Scientist: The target is a DUF2379 domain-containing protein from Corallococcus: MVEDLEGDWHQLRTLDTRVQQGGTMALDEPLRALLRRAGPSLAMTDSEVEAGLRTPEAAMALLHEMRQRVTEGSRRLGDALHRMYRLRDQGDLDGARQQLRDVLAVEVVPYYRELAEGQLADLD

The starting binder is a nanobody, numbered sequentially along its chain: QVQLQESGGGLVQPGGSLRLSCAASGDVLGIFTMGWYRQSPGKQRELVATIDIGGTTNHVYSVKGRFTISRENAKNAWYLQMNSLKPEDTGVYYCHAKMFDFSESWGQGTQVTVSS

This is the structural model for those sequences.
């Protein structure tokens, strides 16, 4: 399951990087399947995904938005965990817990939410 | 993106010591695990040691007791202290970062040569 997620997100990253560097991309069946498969993992509705699949331009925009959620969630979680570990090591467990609660207040991506929830549980 | 720059390699006699450094810049807060890898002539790149965001380290069997991975968060720097070096430790050593989103970054490598 994590390996499936890693594979899909790698493909999203690779394709978006190619497009952002000026490459072109056909809205073919492999791309459609990828975007449909990856959408739930990035908290996008079926309606949002299908709207993105109507034209190549919409698909490229959807791909980029997916890539942005992957990247921003990683930065948000990593930043929070660095602060959490520092606060925990200083003995401020309430402050440490708050760092993870702040992530959960804004993060929609299920994988990042699960990691934040797990770390919060480990502090209790 | 994270950029990684290794330093501290060199020529050393068997039994000697070296300390490798890895300086990170860019999106450093997204790093989940830092690692040191090495590549000996004619071989594939292999893991040497890792340290995760929580500070937990892991060292491969061939370097346990001789090498120690560590980090200095204030400088965004990671280190590999290499003691009791052997000729088989010769190779190019690479710093590696794995992000929470599964993306990876590699340094350019620093040469370590253990020879009489």
């Amino acid at each position: 399951m994590v390996e499936d997620l890693e594979g899909d997100w790698h493909q999203l990253r690779t394709l978006d990087t190619r497009v952002q560097q000026g490459g072109t991309m056909a809205l073919d069946e492999p791309l459609r399947a990828l975007l449909r498969r990856a959408g739930p993992s990035l908290a996008m509705t079926d309606s949002e995904v299908e709207a993105g699949l109507r034209t190549p331009e919409a698909a490229m925009a959807l791909l980029h938005e997916m890539r942005q959620r992957v990247t921003e969630g990683s930065r948000r979680l990593g930043d929070a965990l660095h602060r959490m570990y520092r606060l925990r090591d200083q003995g401020d467990l309430d402050g440490a817990r708050q760092q993870l609660r702040d992530v959960l207040a804004v993060e929609v991506v299920p994988y990042y939410r699960e990691l934040a929830e797990g770390q919060l549980a480990d502090l209790d | 993106q994270v950029q990684l720059q290794e330093s501290g390699g060199g020529l050393v006699q068997p039994g000697g010591s070296l300390r490798l450094s890895c300086a990170a810049s860019g999106d450093v807060l997204g790093i989940f695990t830092m690692g040191w890898y090495r590549q000996s002539p004619g071989k594939q790149r292999e893991l040497v040691a890792t340290i995760d965001i929580g500070g937990t380290t892991n060292h491969v069997y061939s370097v346990k007791g001789r090498f120690t991975i560590s980090r200095e968060n204030a400088k965004n720097a990671w280190y590999l202290q290499m003691n009791s070096l052997k000729p088989e430790d010769t190779g190019v050593y690479y710093c590696h970062a794995k992000m929470f989103d599964f993306s990876e970054s590699w340094g350019q490598g620093t040469q370590v040569t253990v020879s009489s």

Colleague: The structures, and every verdict on whether binding rises, falls or holds, are computed rather than measured.

Scientist: Does F102N, in the binder's CDR3 loop, make it stick better to the target?

Colleague: No, predicted binding is far worse. Phe102 lies against the target's Val2, Leu5, Glu6, Trp9 and Tyr111, a largely hydrophobic patch. With asparagine, the binder cannot be placed reliably, so there are no new contacts to read. A small polar amide is probably a poor substitute for the ring. The starting sequence remains the working design.

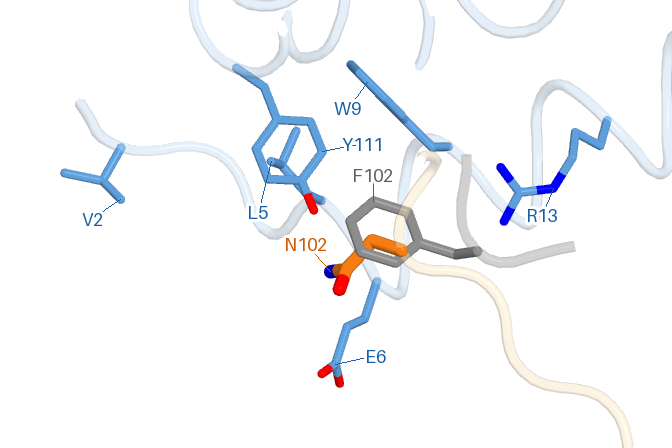
F102N, with the old side chain in gray, the new one in orange, and target residues including Leu5, Trp9 and Tyr111 in blue. The close-ups each come from a single predicted structure, whose polar contacts are dashed; the description keeps to bonds found in a majority of the models.

Scientist: How does F100S, in the same loop, affect the favorability of binding?

Colleague: It is essentially unaffected in the prediction. Phe100 rests on the target's helical residues Ser74, Leu77, Gly78 and Leu81, whereas serine just hydrogen-bonds to Ser74. Elsewhere, binder Phe32 gains contact with target Leu81, and binder Asp101 with target Trp9, which may help offset the lost packing. Phe100 stays.

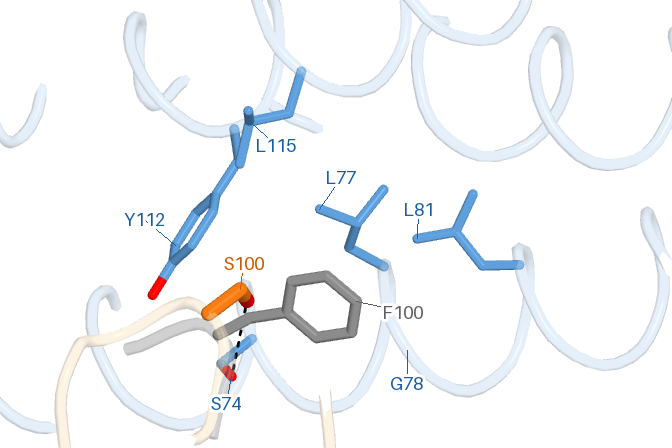
F100S beside target Ser74, Leu77, Gly78 and Leu81.

Scientist: Would D27W, in CDR1, compromise the binder's hold?

Colleague: Unlikely; the modelled hold stays about the same. Asp27 forms a salt bridge with target Arg75, while tryptophan leans against that arginine and its neighbor Ser74. Packing seems to stand in for the charge pair without bettering it, and Asp27 is kept.

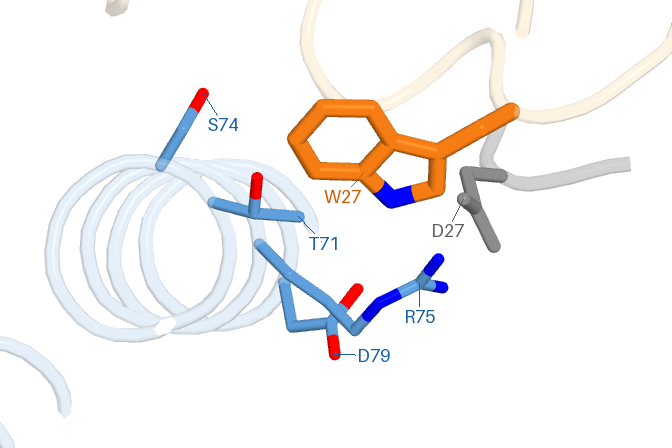
D27W with target Thr71, Ser74, Arg75 and Asp79.

Scientist: Is binding preserved, improved or reduced following D27E?

Colleague: Preserved, by prediction. Glutamate keeps the negative charge, but the longer side chain only grazes target Arg75 and the salt bridge disappears. That suggests the bridge contributes little. The substitution is not carried forward.

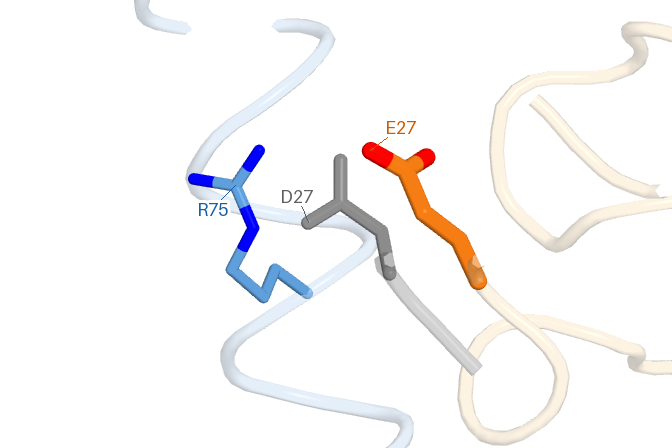
D27E next to target Arg75.

Scientist: Does F102H make the binder stick better?

Colleague: No, it is predicted to bind worse. Histidine still packs against the target's Glu6, Trp9 and Tyr111, and adds hydrogen bonds to Glu6 and Tyr111, but it loses phenylalanine's contact with Val2 and Leu5. The polar bonds apparently do not repay the lost hydrophobic contact, so Phe102 stays.

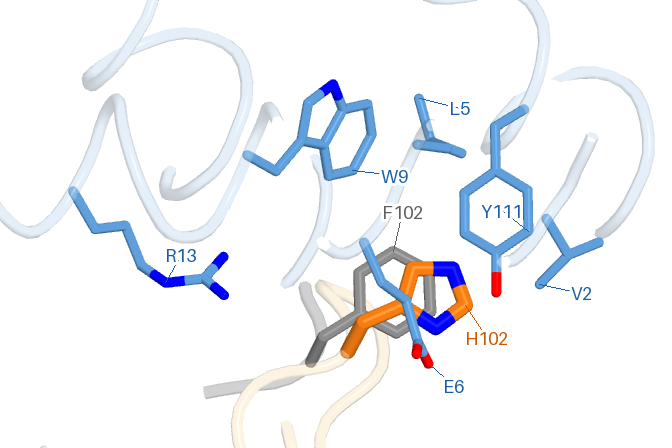
F102H among target Val2, Leu5, Glu6, Trp9 and Tyr111.

Scientist: What does I53V, in CDR2, do to the favorability of binding?

Colleague: The computed favorability hardly moves. Ile53 spans the target's Leu81, His82 and Tyr85; valine, a carbon smaller, packs only against Tyr85. The extra reach appears to matter little, though the working design retains isoleucine.

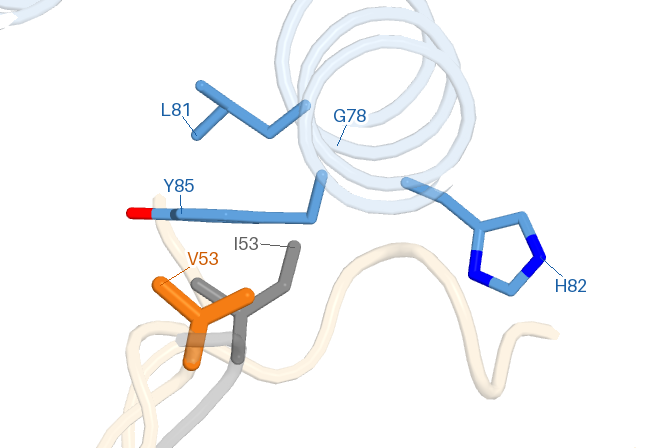
I53V facing target Leu81, His82 and Tyr85.

Scientist: Is D101H, in CDR3, likely to loosen the hold?

Colleague: No, the hold is expected to stay similar. Asp101 makes a salt bridge to target Arg13, backbone hydrogen bonds with Arg13 and Ser74, and packing contacts with Val70 and Ser74. Histidine gives up the bridge and the Ser74 bond, but extends its packing to the target's Trp9, Arg13 and Thr71. Binder Phe100 also gains a backbone hydrogen bond with target Tyr111. These gains plausibly balance the losses, and Asp101 remains.

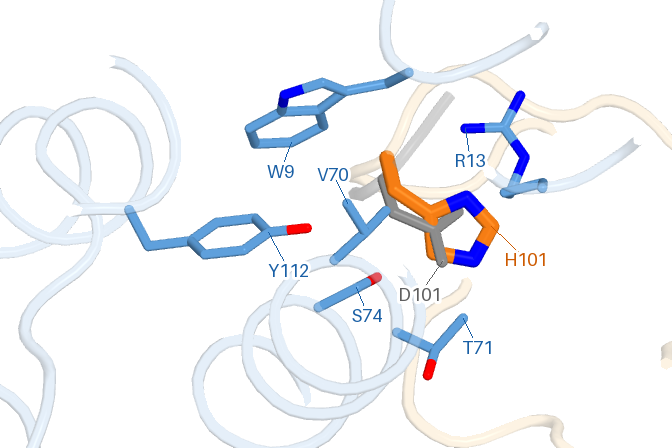
D101H with target Trp9, Arg13, Val70, Thr71 and Ser74.

Scientist: After S103N, further along CDR3, is binding preserved, improved or reduced?

Colleague: Predicted binding is preserved. Ser103 just brushes target Arg13, and the larger asparagine settles against it. The closer contact brings no evident benefit, so serine is kept.

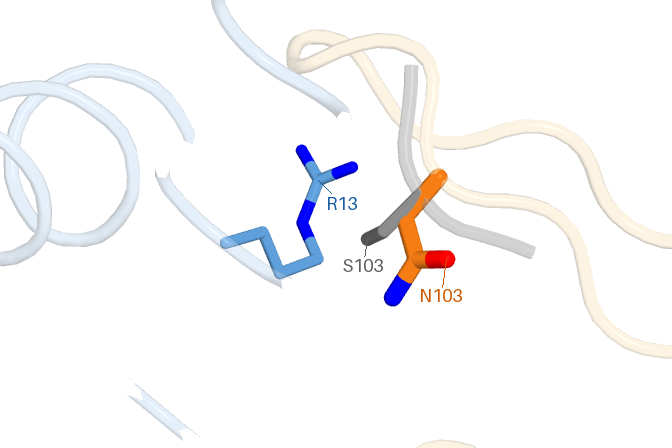
S103N beside target Arg13.

Scientist: Does the design with D101Q stick better?

Colleague: No, modelled binding is worse. Glutamine keeps the packing against target Val70 and Ser74 and the backbone bond with Arg13. However, the salt bridge becomes an ordinary hydrogen bond, and the backbone bond with Ser74 goes. My inference is that it loses the charge pair without histidine's broader packing to compensate. Asp101 stays.

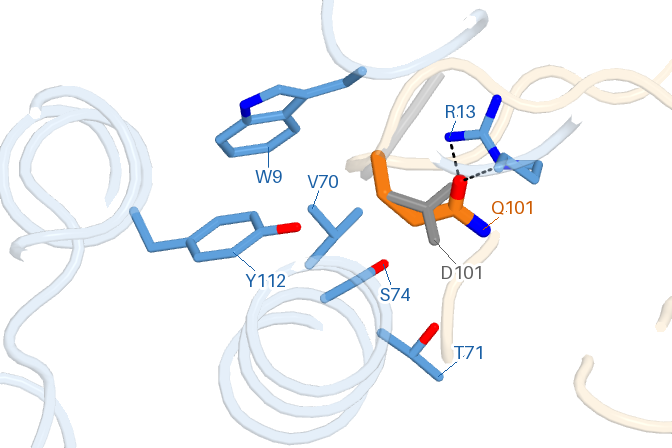
D101Q near target Arg13, Val70 and Ser74.

Scientist: How is the thermodynamic favorability of binding affected by L29N, in CDR1?

Colleague: It goes up in the prediction. Leu29 sits against the target's Asp79 and His82, with a backbone hydrogen bond to His82. Asparagine still packs against both, but hydrogen-bonds to Asp79 instead. An amide that can donate to a carboxylate probably suits this polar spot better than a hydrocarbon does. L29N enters the working design.

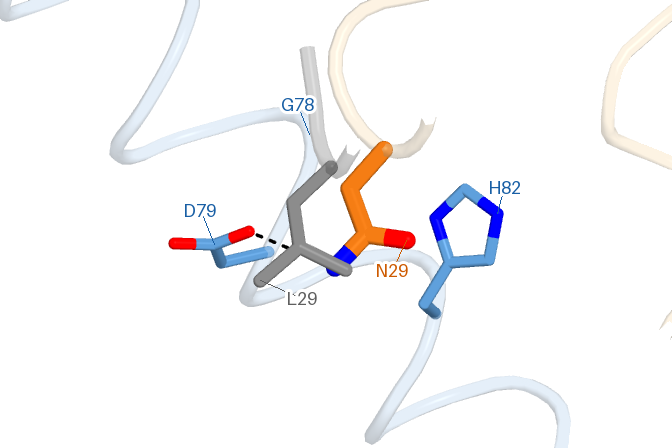
L29N with target Gly78, Asp79 and His82.

Scientist: Would adding K98N, in CDR3, compromise that design's hold?

Colleague: Unlikely; the computed hold is much the same. Lys98 forms a salt bridge with target Glu6, while asparagine makes no lasting contact with the target. Binder Glu104 also ceases to sit near Glu6, so an attraction and a repulsion may be vanishing together. Lys98 is retained.

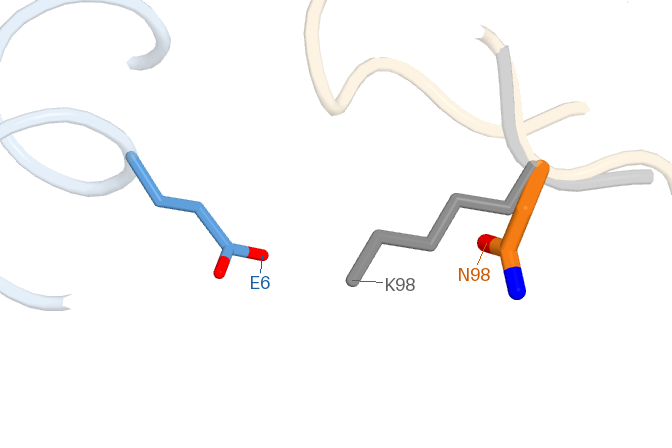
K98N opposite target Glu6.

Scientist: Does S103D preserve, improve or reduce binding?

Colleague: It is predicted to preserve it. In the working design, Ser103 now rests against target Arg13. Aspartate does too and adds a salt bridge, while binder Phe100 gains a backbone hydrogen bond with target Tyr111. Arg13 already pairs with binder Asp101, which may leave little for another acid to gain. Ser103 stays.

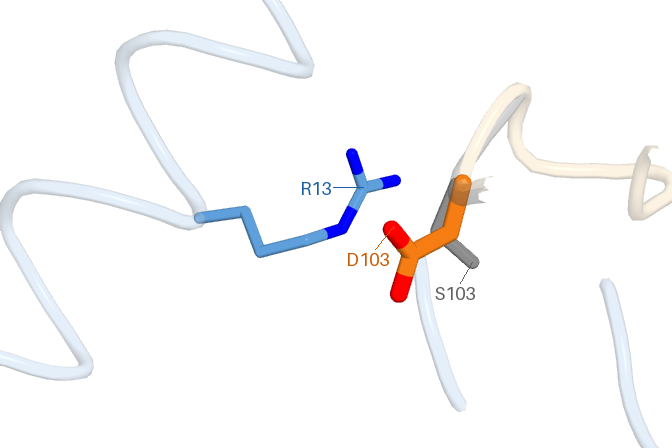
S103D alongside target Arg13.

Scientist: Does G30T, in CDR1, help the binder stick?

Colleague: Yes, predicted binding improves. Gly30 has no side chain and scarcely reaches target Ser74, whereas threonine packs against both Ser74 and Arg75. It probably fills unused space along the helix, and may also steady the loop. The working design now carries L29N and G30T.

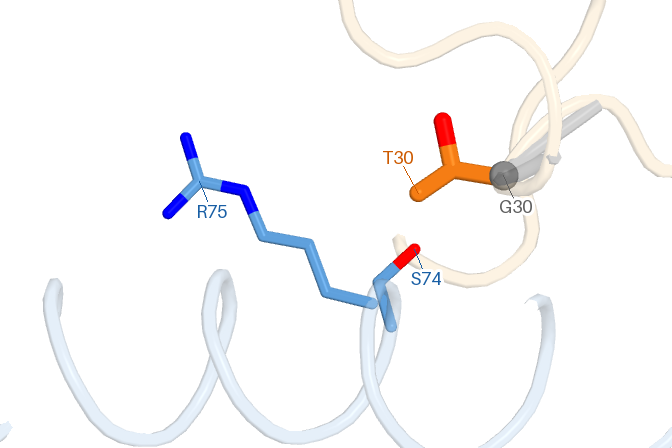
G30T beside target Ser74 and Arg75.

Scientist: On this background, how does F102N affect the favorability of binding?

Colleague: It goes down in the model. Phenylalanine's packing against the target's Val2, Leu5, Glu6, Trp9 and Tyr111 is lost, and asparagine finds no consistent partner. Binder Phe100 gains a backbone hydrogen bond with target Tyr111, but that seems too little to replace the hydrophobic contact. Phe102 is kept.

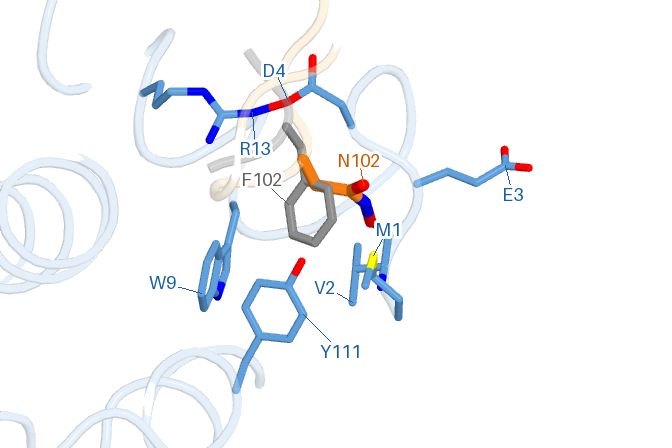
F102N with target residues including Val2, Trp9 and Tyr111.

Scientist: Would F102I weaken the hold?

Colleague: Probably not; the predicted hold is about equal. Isoleucine touches the same target residues as phenylalanine. Nearby, binder Asp101 gains a backbone bond with target Ser74 but leaves Trp9, binder Asn29 stops packing against target Asp79, and binder Lys98 loses its bridge to target Glu6. Set beside asparagine and histidine, this suggests that position 102 needs hydrophobic bulk more than aromaticity. The working design is unchanged.

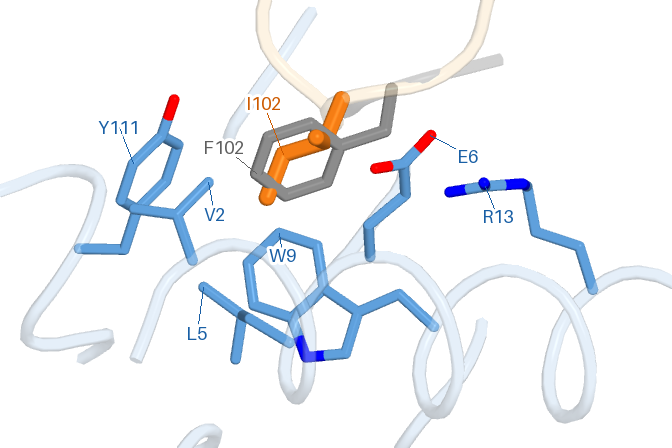
F102I among target Val2, Leu5, Glu6, Trp9 and Tyr111.

Scientist: With Asn29 and Thr30 in place, is binding preserved, improved or reduced by I53V?

Colleague: Preserved again, according to the prediction. Isoleucine's packing against target Leu81, His82 and Tyr85 dwindles to glancing contact with His82 and Tyr85. That supports the idea that close packing here is not crucial. Ile53 stays.

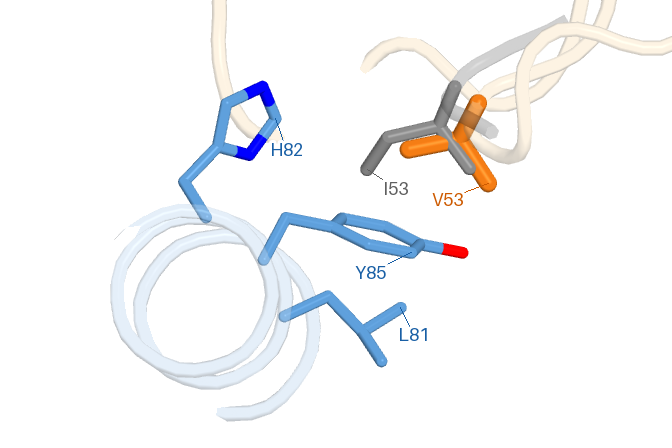
I53V near target Leu81, His82 and Tyr85.

Scientist: Does D101L make the binder stick better?

Colleague: No, it is expected to bind far worse. Asp101 here lies against the target's Trp9, Val70 and Ser74, and holds Arg13 through a salt bridge and a backbone bond. The leucine design yields no trustworthy bound arrangement, so the reason is uncertain. Unlike aspartate, histidine or glutamine, leucine offers no polar side-chain group beside the arginine, which may be the cost. Asp101 remains.

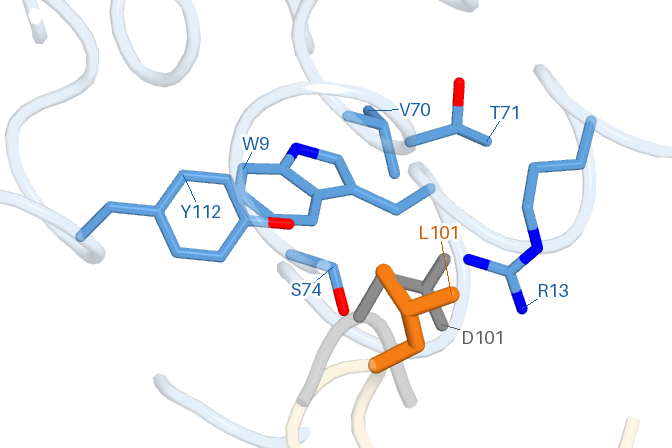
D101L with target Trp9, Arg13, Val70 and Ser74.

Scientist: What happens to the favorability of binding with N29G?

Colleague: It falls sharply in the prediction. Asn29 hydrogen-bonds to target Asp79 and packs against Asp79 and His82, while glycine only skims those residues and Gly78. Removing the side chain sacrifices even the packing that leucine supplies, and may make the loop floppier. Asn29 is retained.

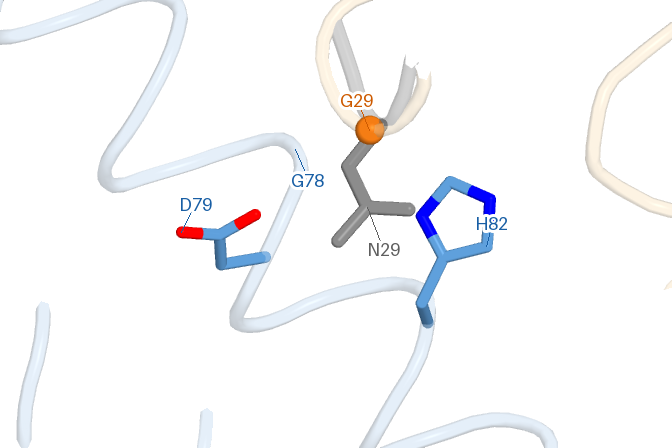
N29G facing target Gly78, Asp79 and His82.

Scientist: Would F100D compromise the hold on the target?

Colleague: Yes, the predicted hold is far weaker. Phe100 covers the target's Ser74, Leu77, Gly78 and Leu81, and with aspartate no dependable complex emerges. Since serine is tolerated in the starting design, losing the ring is unlikely to be the whole explanation. More probably, a charge is costly to bury against this mostly nonpolar stretch. Phe100 stays.

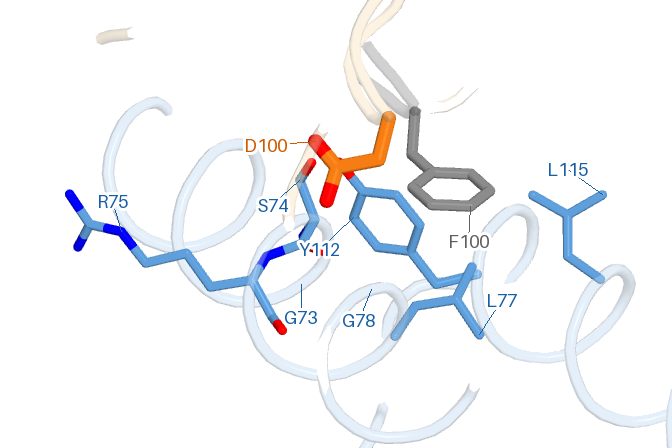
F100D laid onto the working design's pose, with target Ser74, Leu77 and Gly78.

Scientist: Which design comes out best overall?

Colleague: The one carrying L29N and G30T, which has a confidently modelled interface and is predicted to bind far better than the start: QVQLQESGGGLVQPGGSLRLSCAASGDVNTIFTMGWYRQSPGKQRELVATIDIGGTTNHVYSVKGRFTISRENAKNAWYLQMNSLKPEDTGVYYCHAKMFDFSESWGQGTQVTVSS

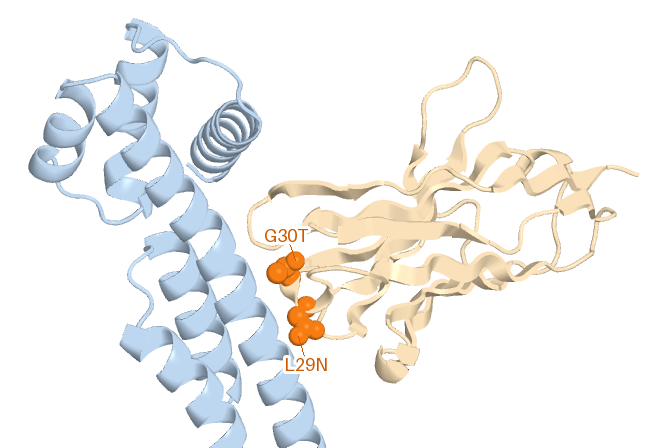
The whole final complex, with the target in pale blue, the binder in pale orange, and the L29N and G30T side chains as orange spheres.

Scientist: So what does this target want from a binder?

Colleague: In CDR3, the predictions favor a bulky hydrophobe at 102, phenylalanine or isoleucine, over the target's Val2, Leu5, Trp9 and Tyr111. At binder position 101 they favor aspartate paired with target Arg13, or histidine with its wider packing. Position 100 accepts phenylalanine or serine, both uncharged.

In CDR1, they favor asparagine at 29, hydrogen-bonded to target Asp79, and threonine at 30, packed against target Ser74 and Arg75. Binder positions 27, 53, 98 and 103 tolerate the substitutions tried, and salt bridges gained or lost among them make little predicted difference.

The choices to avoid are polar side chains at 102, glutamine and especially leucine at 101, aspartate at 100, and glycine at 29.